The target is the acid stress-induced BolA-like protein IbaG/YrbA from Actinomycetota.

Target sequence: MATSEELKQRIETAIPGSSAQVTGDDGHHFEAVVVAPQFEGMSRIAQHRLVYDVFEGELGGRIHALSLQTKAPARTSS

Starting minibinder sequence: GPPSPAELAAAEEELLGLLELAKELHRRGAEAQGERRIDKDRLRPFLSPAVRLYLRENPAISKATVDAKIERVVNQ

All structures and binding changes here are a model's predictions, not measurements.

## Variant 1: R28→V/E57→V

Binder R28, on helix 1, forms a salt bridge with target E56, and binder E57, on helix 2, rests against target Q69. True or false: R28→V/E57→V weakens binding.

Prediction: True, it becomes far weaker, so the starting design stays. V28 has no stable partner, and V57 only grazes target R44. The binder shifts, its E24 losing target R49 and its F46 losing target L59 and G60. Short, nonpolar valines may suit these polar neighbors poorly, but neither swap can be blamed alone.

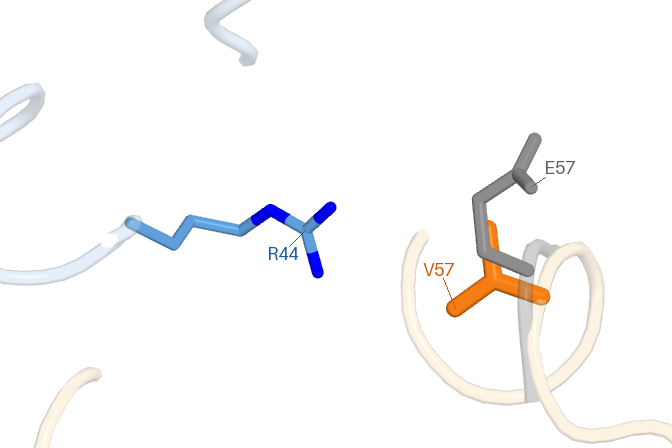
E57→V near target R44, with the old binder overlaid on the new pose, the old side chain gray, the new one orange and target residues blue. In every panel, a dashed line is a polar contact in that particular model; the text counts only contacts that most of the models share.

## Variant 2: L21→R

Binder L21, on helix 1, nestles against H48, R49 and Y52 of a target helix. Is it correct to say that L21→R outperforms the starting design?

Prediction: Incorrect; it underperforms badly and is dropped. The model finds no reliable placement for the binder. Arginine probably spoils a close hydrophobic fit while bringing positive charge beside target R49.

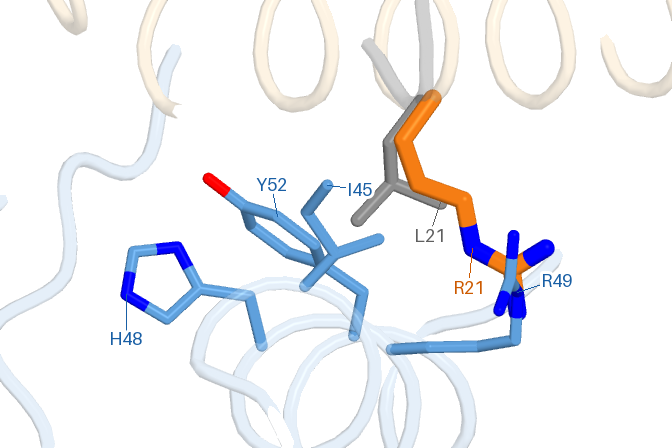
L21→R overlaid on the earlier pose, with target I45, H48, R49 and Y52.

## Variant 3: L25→P/A50→L

Binder L25, on helix 1, contacts target Y52 and L59, while A50, on helix 2, makes a backbone hydrogen bond to target S67. Is L25→P/A50→L a stronger or weaker binder than the starting design?

Prediction: Much weaker, so neither swap is kept. No convincing complex forms. Proline may disrupt the helix, and leucine may crowd the target strand, but the pair leaves these explanations entangled.

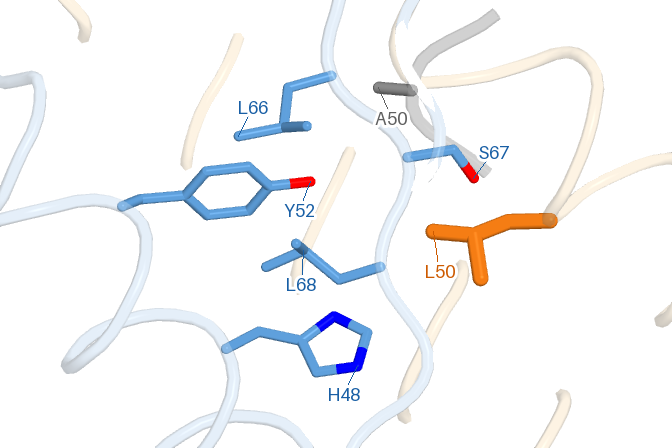
A50→L overlaid on the earlier pose, with target H48, Y52 and L66 to L68.

## Variant 4: L21→D/E24→W

Binder L21 lies against target H48, R49 and Y52, and one turn along, binder E24 forms a salt bridge with that same R49. True or false: L21→D/E24→W makes a weaker binder.

Prediction: True, far weaker, and the starting design stands. The binding arrangement becomes uncertain. Burying aspartate's charge could be costly, as could trading a salt bridge for a bulky ring.

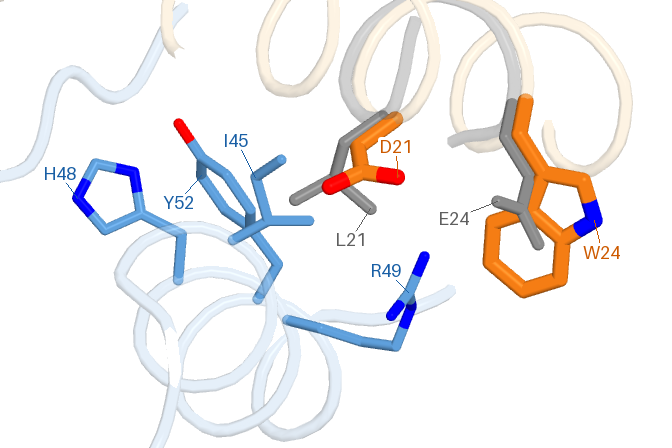
L21→D/E24→W overlaid on the earlier pose, with target I45, H48, R49 and Y52.

## Variant 5: R28→K/Q33→R

On binder helix 1, R28 pairs with target E56, while Q33 has no lasting target contact. Is it correct to say that R28→K/Q33→R outperforms the starting design?

Prediction: Correct; it binds more strongly and becomes the best design so far. K28 only brushes target E56, but binder R33 hydrogen-bonds to the backbone of target loop residues G57 and L59. Binder L18 also gains target R44, and binder L21 gains target I45. Arginine's long reach and hydrogen-bond donors suit exposed backbone and may outweigh the lost salt bridge, though neither swap is tested alone.

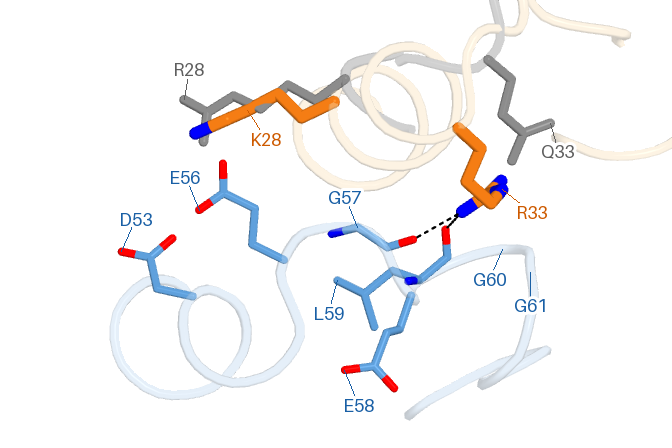
R28→K/Q33→R with target D53 and E56 to G61.

## Variant 6: G17→L/L53→V

Binder G17, on helix 1, scarcely reaches target I45. Binder L53, on helix 2, covers target strand residues E31, S67, L68 and Q69, with a backbone hydrogen bond to S67. Is G17→L/L53→V stronger or weaker than the best design so far?

Prediction: Weaker, so both swaps are discarded. L17 now presses on target I45, and V53 retains leucine's partners. However, binder L21 loses target I45, and binder P49 loses a backbone hydrogen bond to target S67. Either size change might unsettle its neighbors.

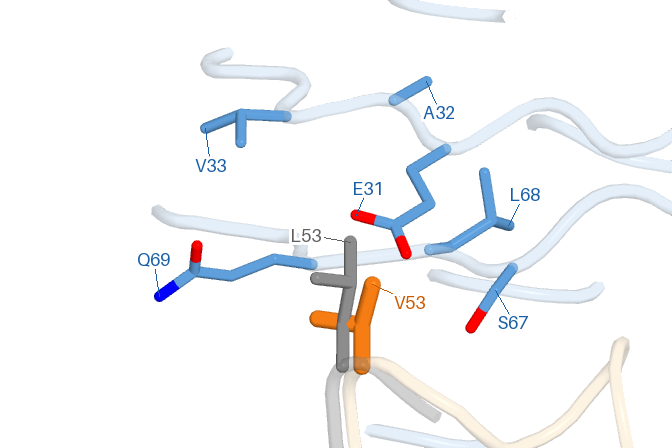
L53→V with target E31 to V33 and S67 to Q69.

## Variant 7: H26→F

Binder H26, on helix 1, lightly touches target L59 and G60. True or false: H26→F weakens binding.

Prediction: False; binding barely shifts, and histidine stays. F26 settles against target G60, but a glycine probably offers the ring too little surface to matter.

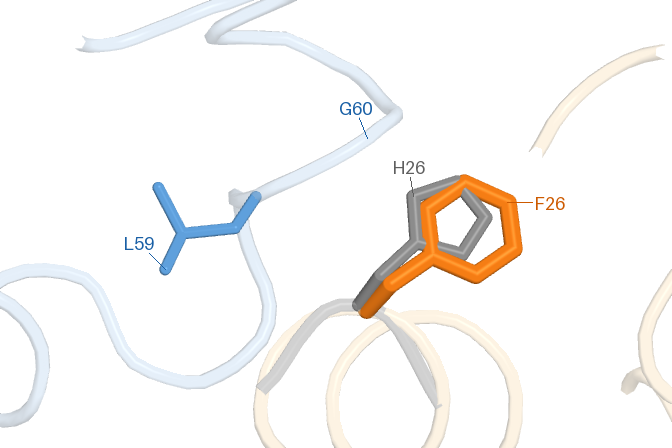
H26→F beside target L59 and G60.

## Variant 8: E57→Q

In the best design so far, binder E57 touches and hydrogen-bonds to target Q69. Is it correct to say that E57→Q outperforms that design?

Prediction: Incorrect; performance is on par, and glutamate remains. Q57 still leans on target Q69 without the hydrogen bond, suggesting that neither that bond nor the negative charge contributes much.

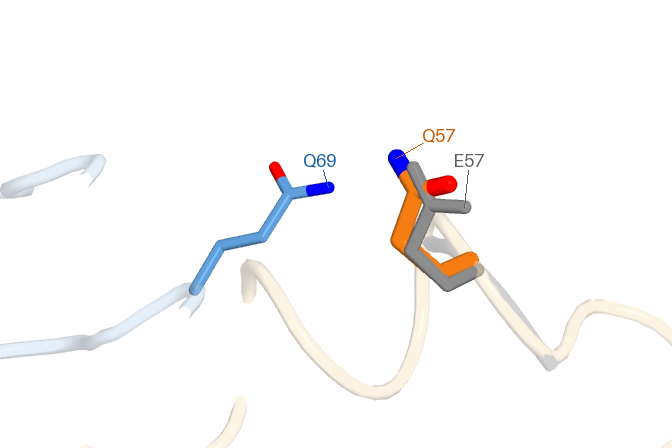
E57→Q beside target Q69.

## Variant 9: L21→Y/L53→M

Binder L21 sits among target I45, H48, R49 and Y52, while binder L53 spans target E31 and S67 to Q69. Is L21→Y/L53→M stronger or weaker than the best design so far?

Prediction: Far weaker, and it is set aside. The model cannot place the binder with confidence. Tyrosine may be too bulky for leucine's niche, although flexible methionine could also fit the strands less well.

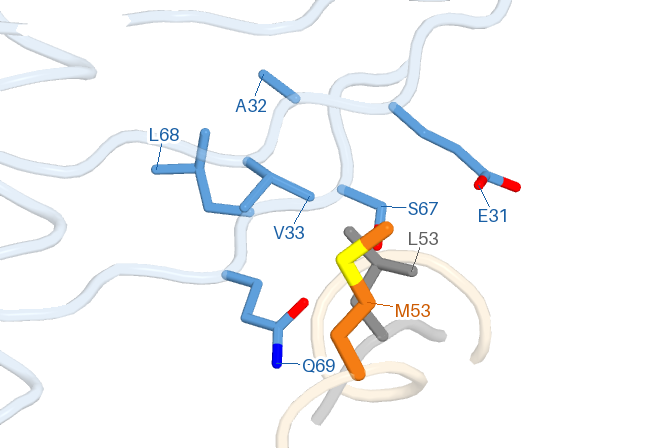
L53→M with target E31 to V33 and S67 to Q69.

## Variant 10: L21→Y/E57→N

Binder L21 occupies that same niche on the target helix, and binder E57 hydrogen-bonds to target Q69. True or false: L21→Y/E57→N makes a weaker binder.

Prediction: True, by a wide margin, so neither swap carries forward. Again no dependable complex emerges. Tyrosine is the likelier cause, since it appears in both this variant and the previous one, and position 57 tolerates glutamine.

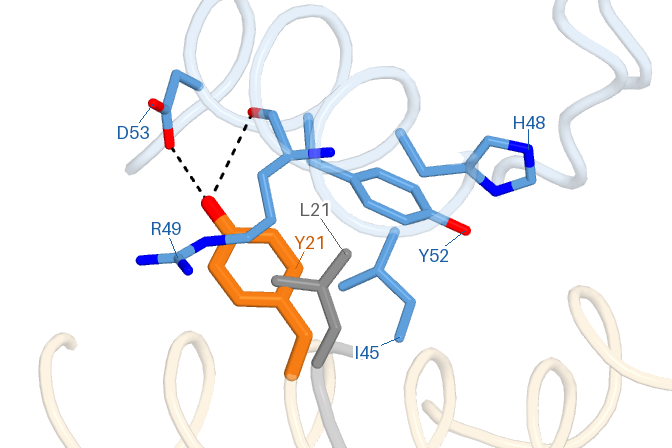
L21→Y with target I45, H48, R49, Y52 and D53.

## Variant 11: L18→T

Binder L18, on helix 1, fits against target R44, I45 and H48. Is it correct to say that L18→T outperforms the best design so far?

Prediction: Incorrect; it underperforms, and leucine stays. T18 merely skims target I45 and H48, and binder P49 loses its backbone hydrogen bond to target S67. Threonine seems too short and polar to cover this patch.

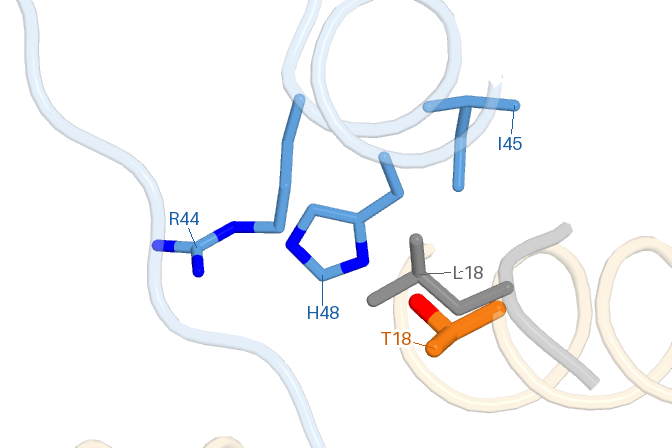
L18→T with target R44, I45 and H48.

## Variant 12: G29→F

Binder G29, on helix 1, makes only glancing contact with target G57 and L59. Is G29→F stronger or weaker than the best design so far?

Prediction: Weaker, so glycine is retained. F29 lies across target L59, G60 and G61, but binder R33 loses its hydrogen bond to target G57. Binder L18 and L21 also lose target R44 and I45, respectively. The ring may act as a wedge, gaining local contact at the expense of the wider fit.

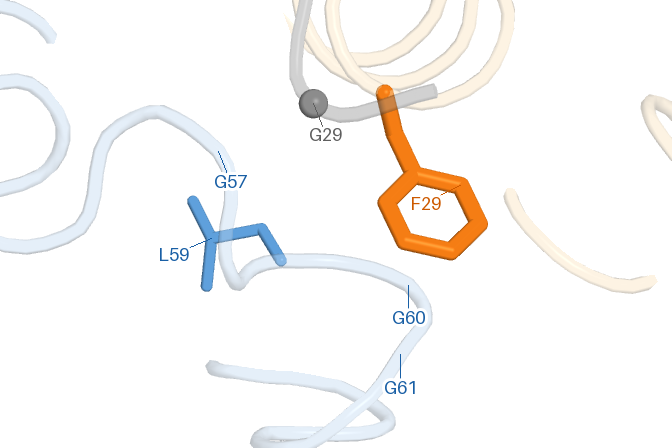
G29→F with target G57, L59, G60 and G61.

## Variant 13: L18→K/F46→Y

Binder L18 contacts target R44, I45 and H48, while F46, on helix 2, rests on target L59, G60, H64 and A65. True or false: L18→K/F46→Y weakens binding.

Prediction: True, it becomes much weaker and is dropped. The binder has no well-defined position. Lysine could be repelled by target R44, and tyrosine's hydroxyl could be hard to bury; their separate effects are unknown.

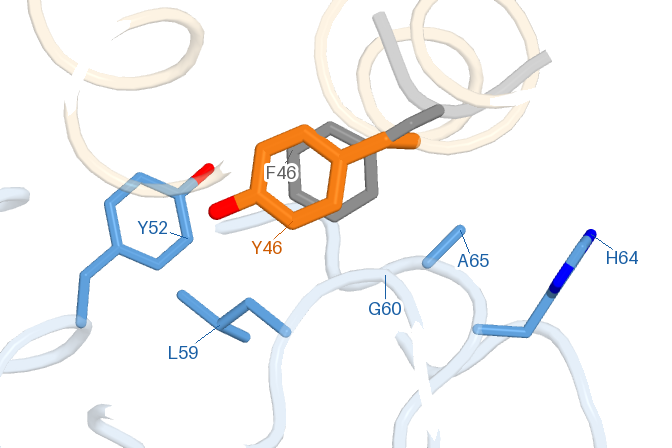
F46→Y overlaid on the earlier pose, with target Y52, L59, G60, H64 and A65.

## Variant 14: L25→K

Binder L25 makes hydrophobic contact with target Y52 and L59. Is it correct to say that L25→K outperforms the best design so far?

Prediction: Correct; it binds more strongly, and the swap is kept. K25 preserves both contacts and adds a salt bridge to target D53. Lysine's hydrocarbon stem apparently stands in for leucine, while the new charge pair seems to outweigh repulsion from nearby target R49.

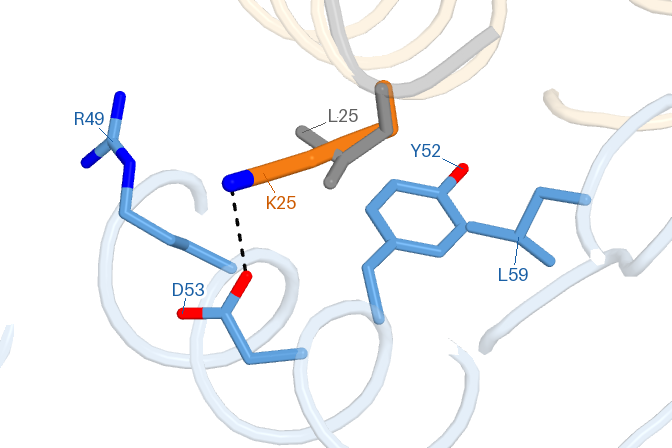
L25→K with target R49, Y52, D53 and L59.

## Variant 15: E35→R/P49→F

Binder E35, in a loop, has no regular target partner. Binder P49, on helix 2, touches target A65 and makes a backbone hydrogen bond to target S67. Is E35→R/P49→F stronger or weaker than the best design so far?

Prediction: Stronger, and both swaps carry forward. F49 keeps the hydrogen bond and spreads over target H29, F30, E31, A65, L66 and S67, although binder F46 loses target H64. R35 remains unengaged, so the ring's broad coverage of the strands is the likelier explanation, though no variant isolates it.

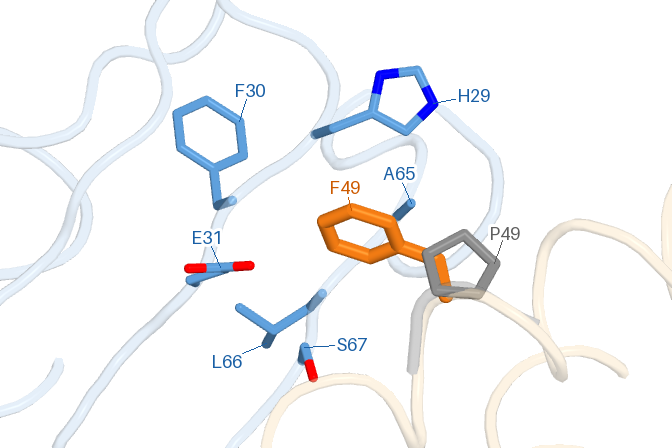
P49→F with target H29 to E31 and A65 to S67.

## Variant 16: V51→H

Binder V51, on helix 2, only just reaches target S67. True or false: V51→H makes a weaker binder.

Prediction: True, it becomes weaker, and valine stays. H51 touches target S67 just as faintly, and binder A22 gains contact with target Y52. These contacts do not explain the decline.

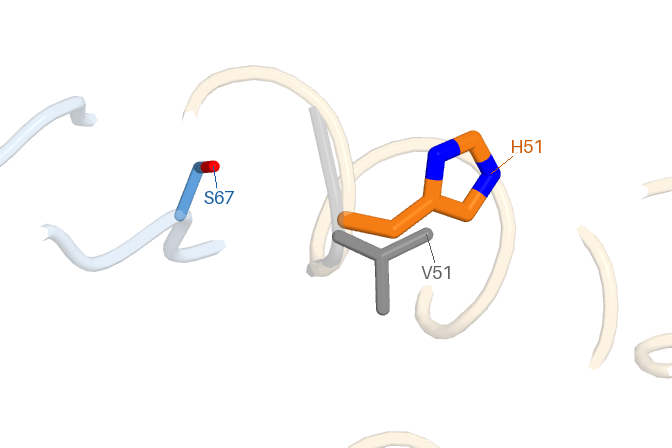
V51→H beside target S67.

## Variant 17: E57→K

Binder E57 still rests against target Q69 and hydrogen-bonds to it. Is it correct to say that E57→K outperforms the best design so far?

Prediction: Incorrect; performance is on par, and the swap is not kept. K57 holds the contact with target Q69 but loses the hydrogen bond. Even reversing the charge matters little, suggesting a tolerant position.

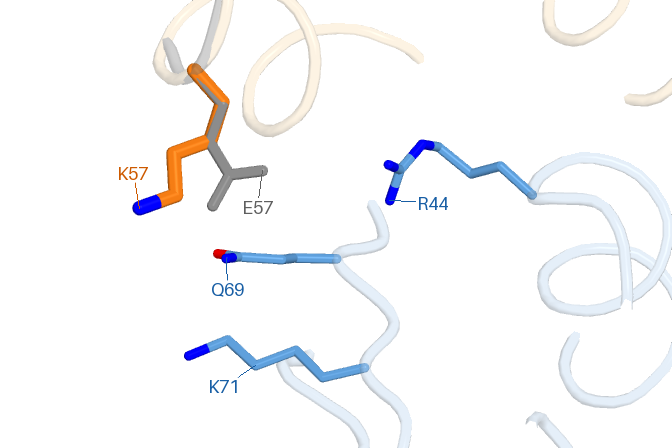
E57→K with target R44, Q69 and K71.

## What this target wants

The best design overall carries L25→K/R28→K/Q33→R/E35→R/P49→F. Its interface is modelled with confidence, and it is predicted to bind far more strongly than the starting design.

Final sequence: GPPSPAELAAAEEELLGLLELAKEKHRKGAEARGRRRIDKDRLRPFLSFAVRLYLRENPAISKATVDAKIERVVNQ

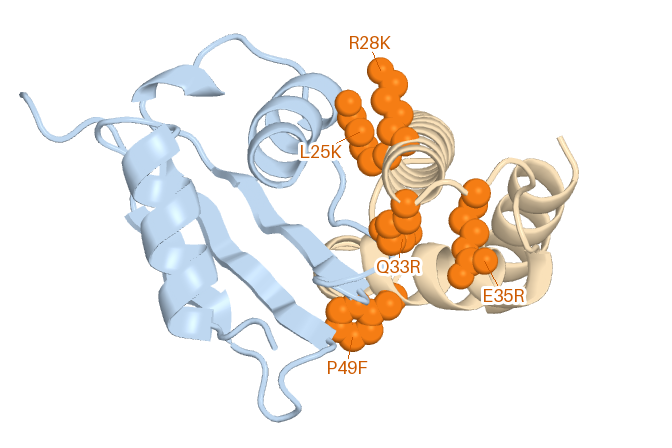
The final complex, with the target pale blue, the binder pale orange and side chains that differ from the start as orange spheres.

Against the target helix, the predictions favor leucine at binder positions 18 and 21, flanked by complementary charges: binder E14, E24 and K25 pair with target R44, R49 and D53, respectively. At the neighboring target loop, they favor a design in which binder R33 hydrogen-bonds to the backbone and binder F46 supplies a nonpolar ring.

Across the target strands, the favored design has an aromatic ring at binder position 49 and leucine at 53. Binder F49, A50, R52 and L53 make backbone hydrogen bonds to target S67, and binder R52 and R56 form salt bridges with target E31. Binder Y54 reaches across to target R44. Binder positions 26 and 57 appear more forgiving.

The predictions argue against charged or bulky residues at binder position 21, a short polar residue at 18, a large ring at 29 and histidine at 51. Proline within helix 1 is also suspect. Added contact appears to help most when it leaves the central leucines and the backbone hydrogen bonds in place.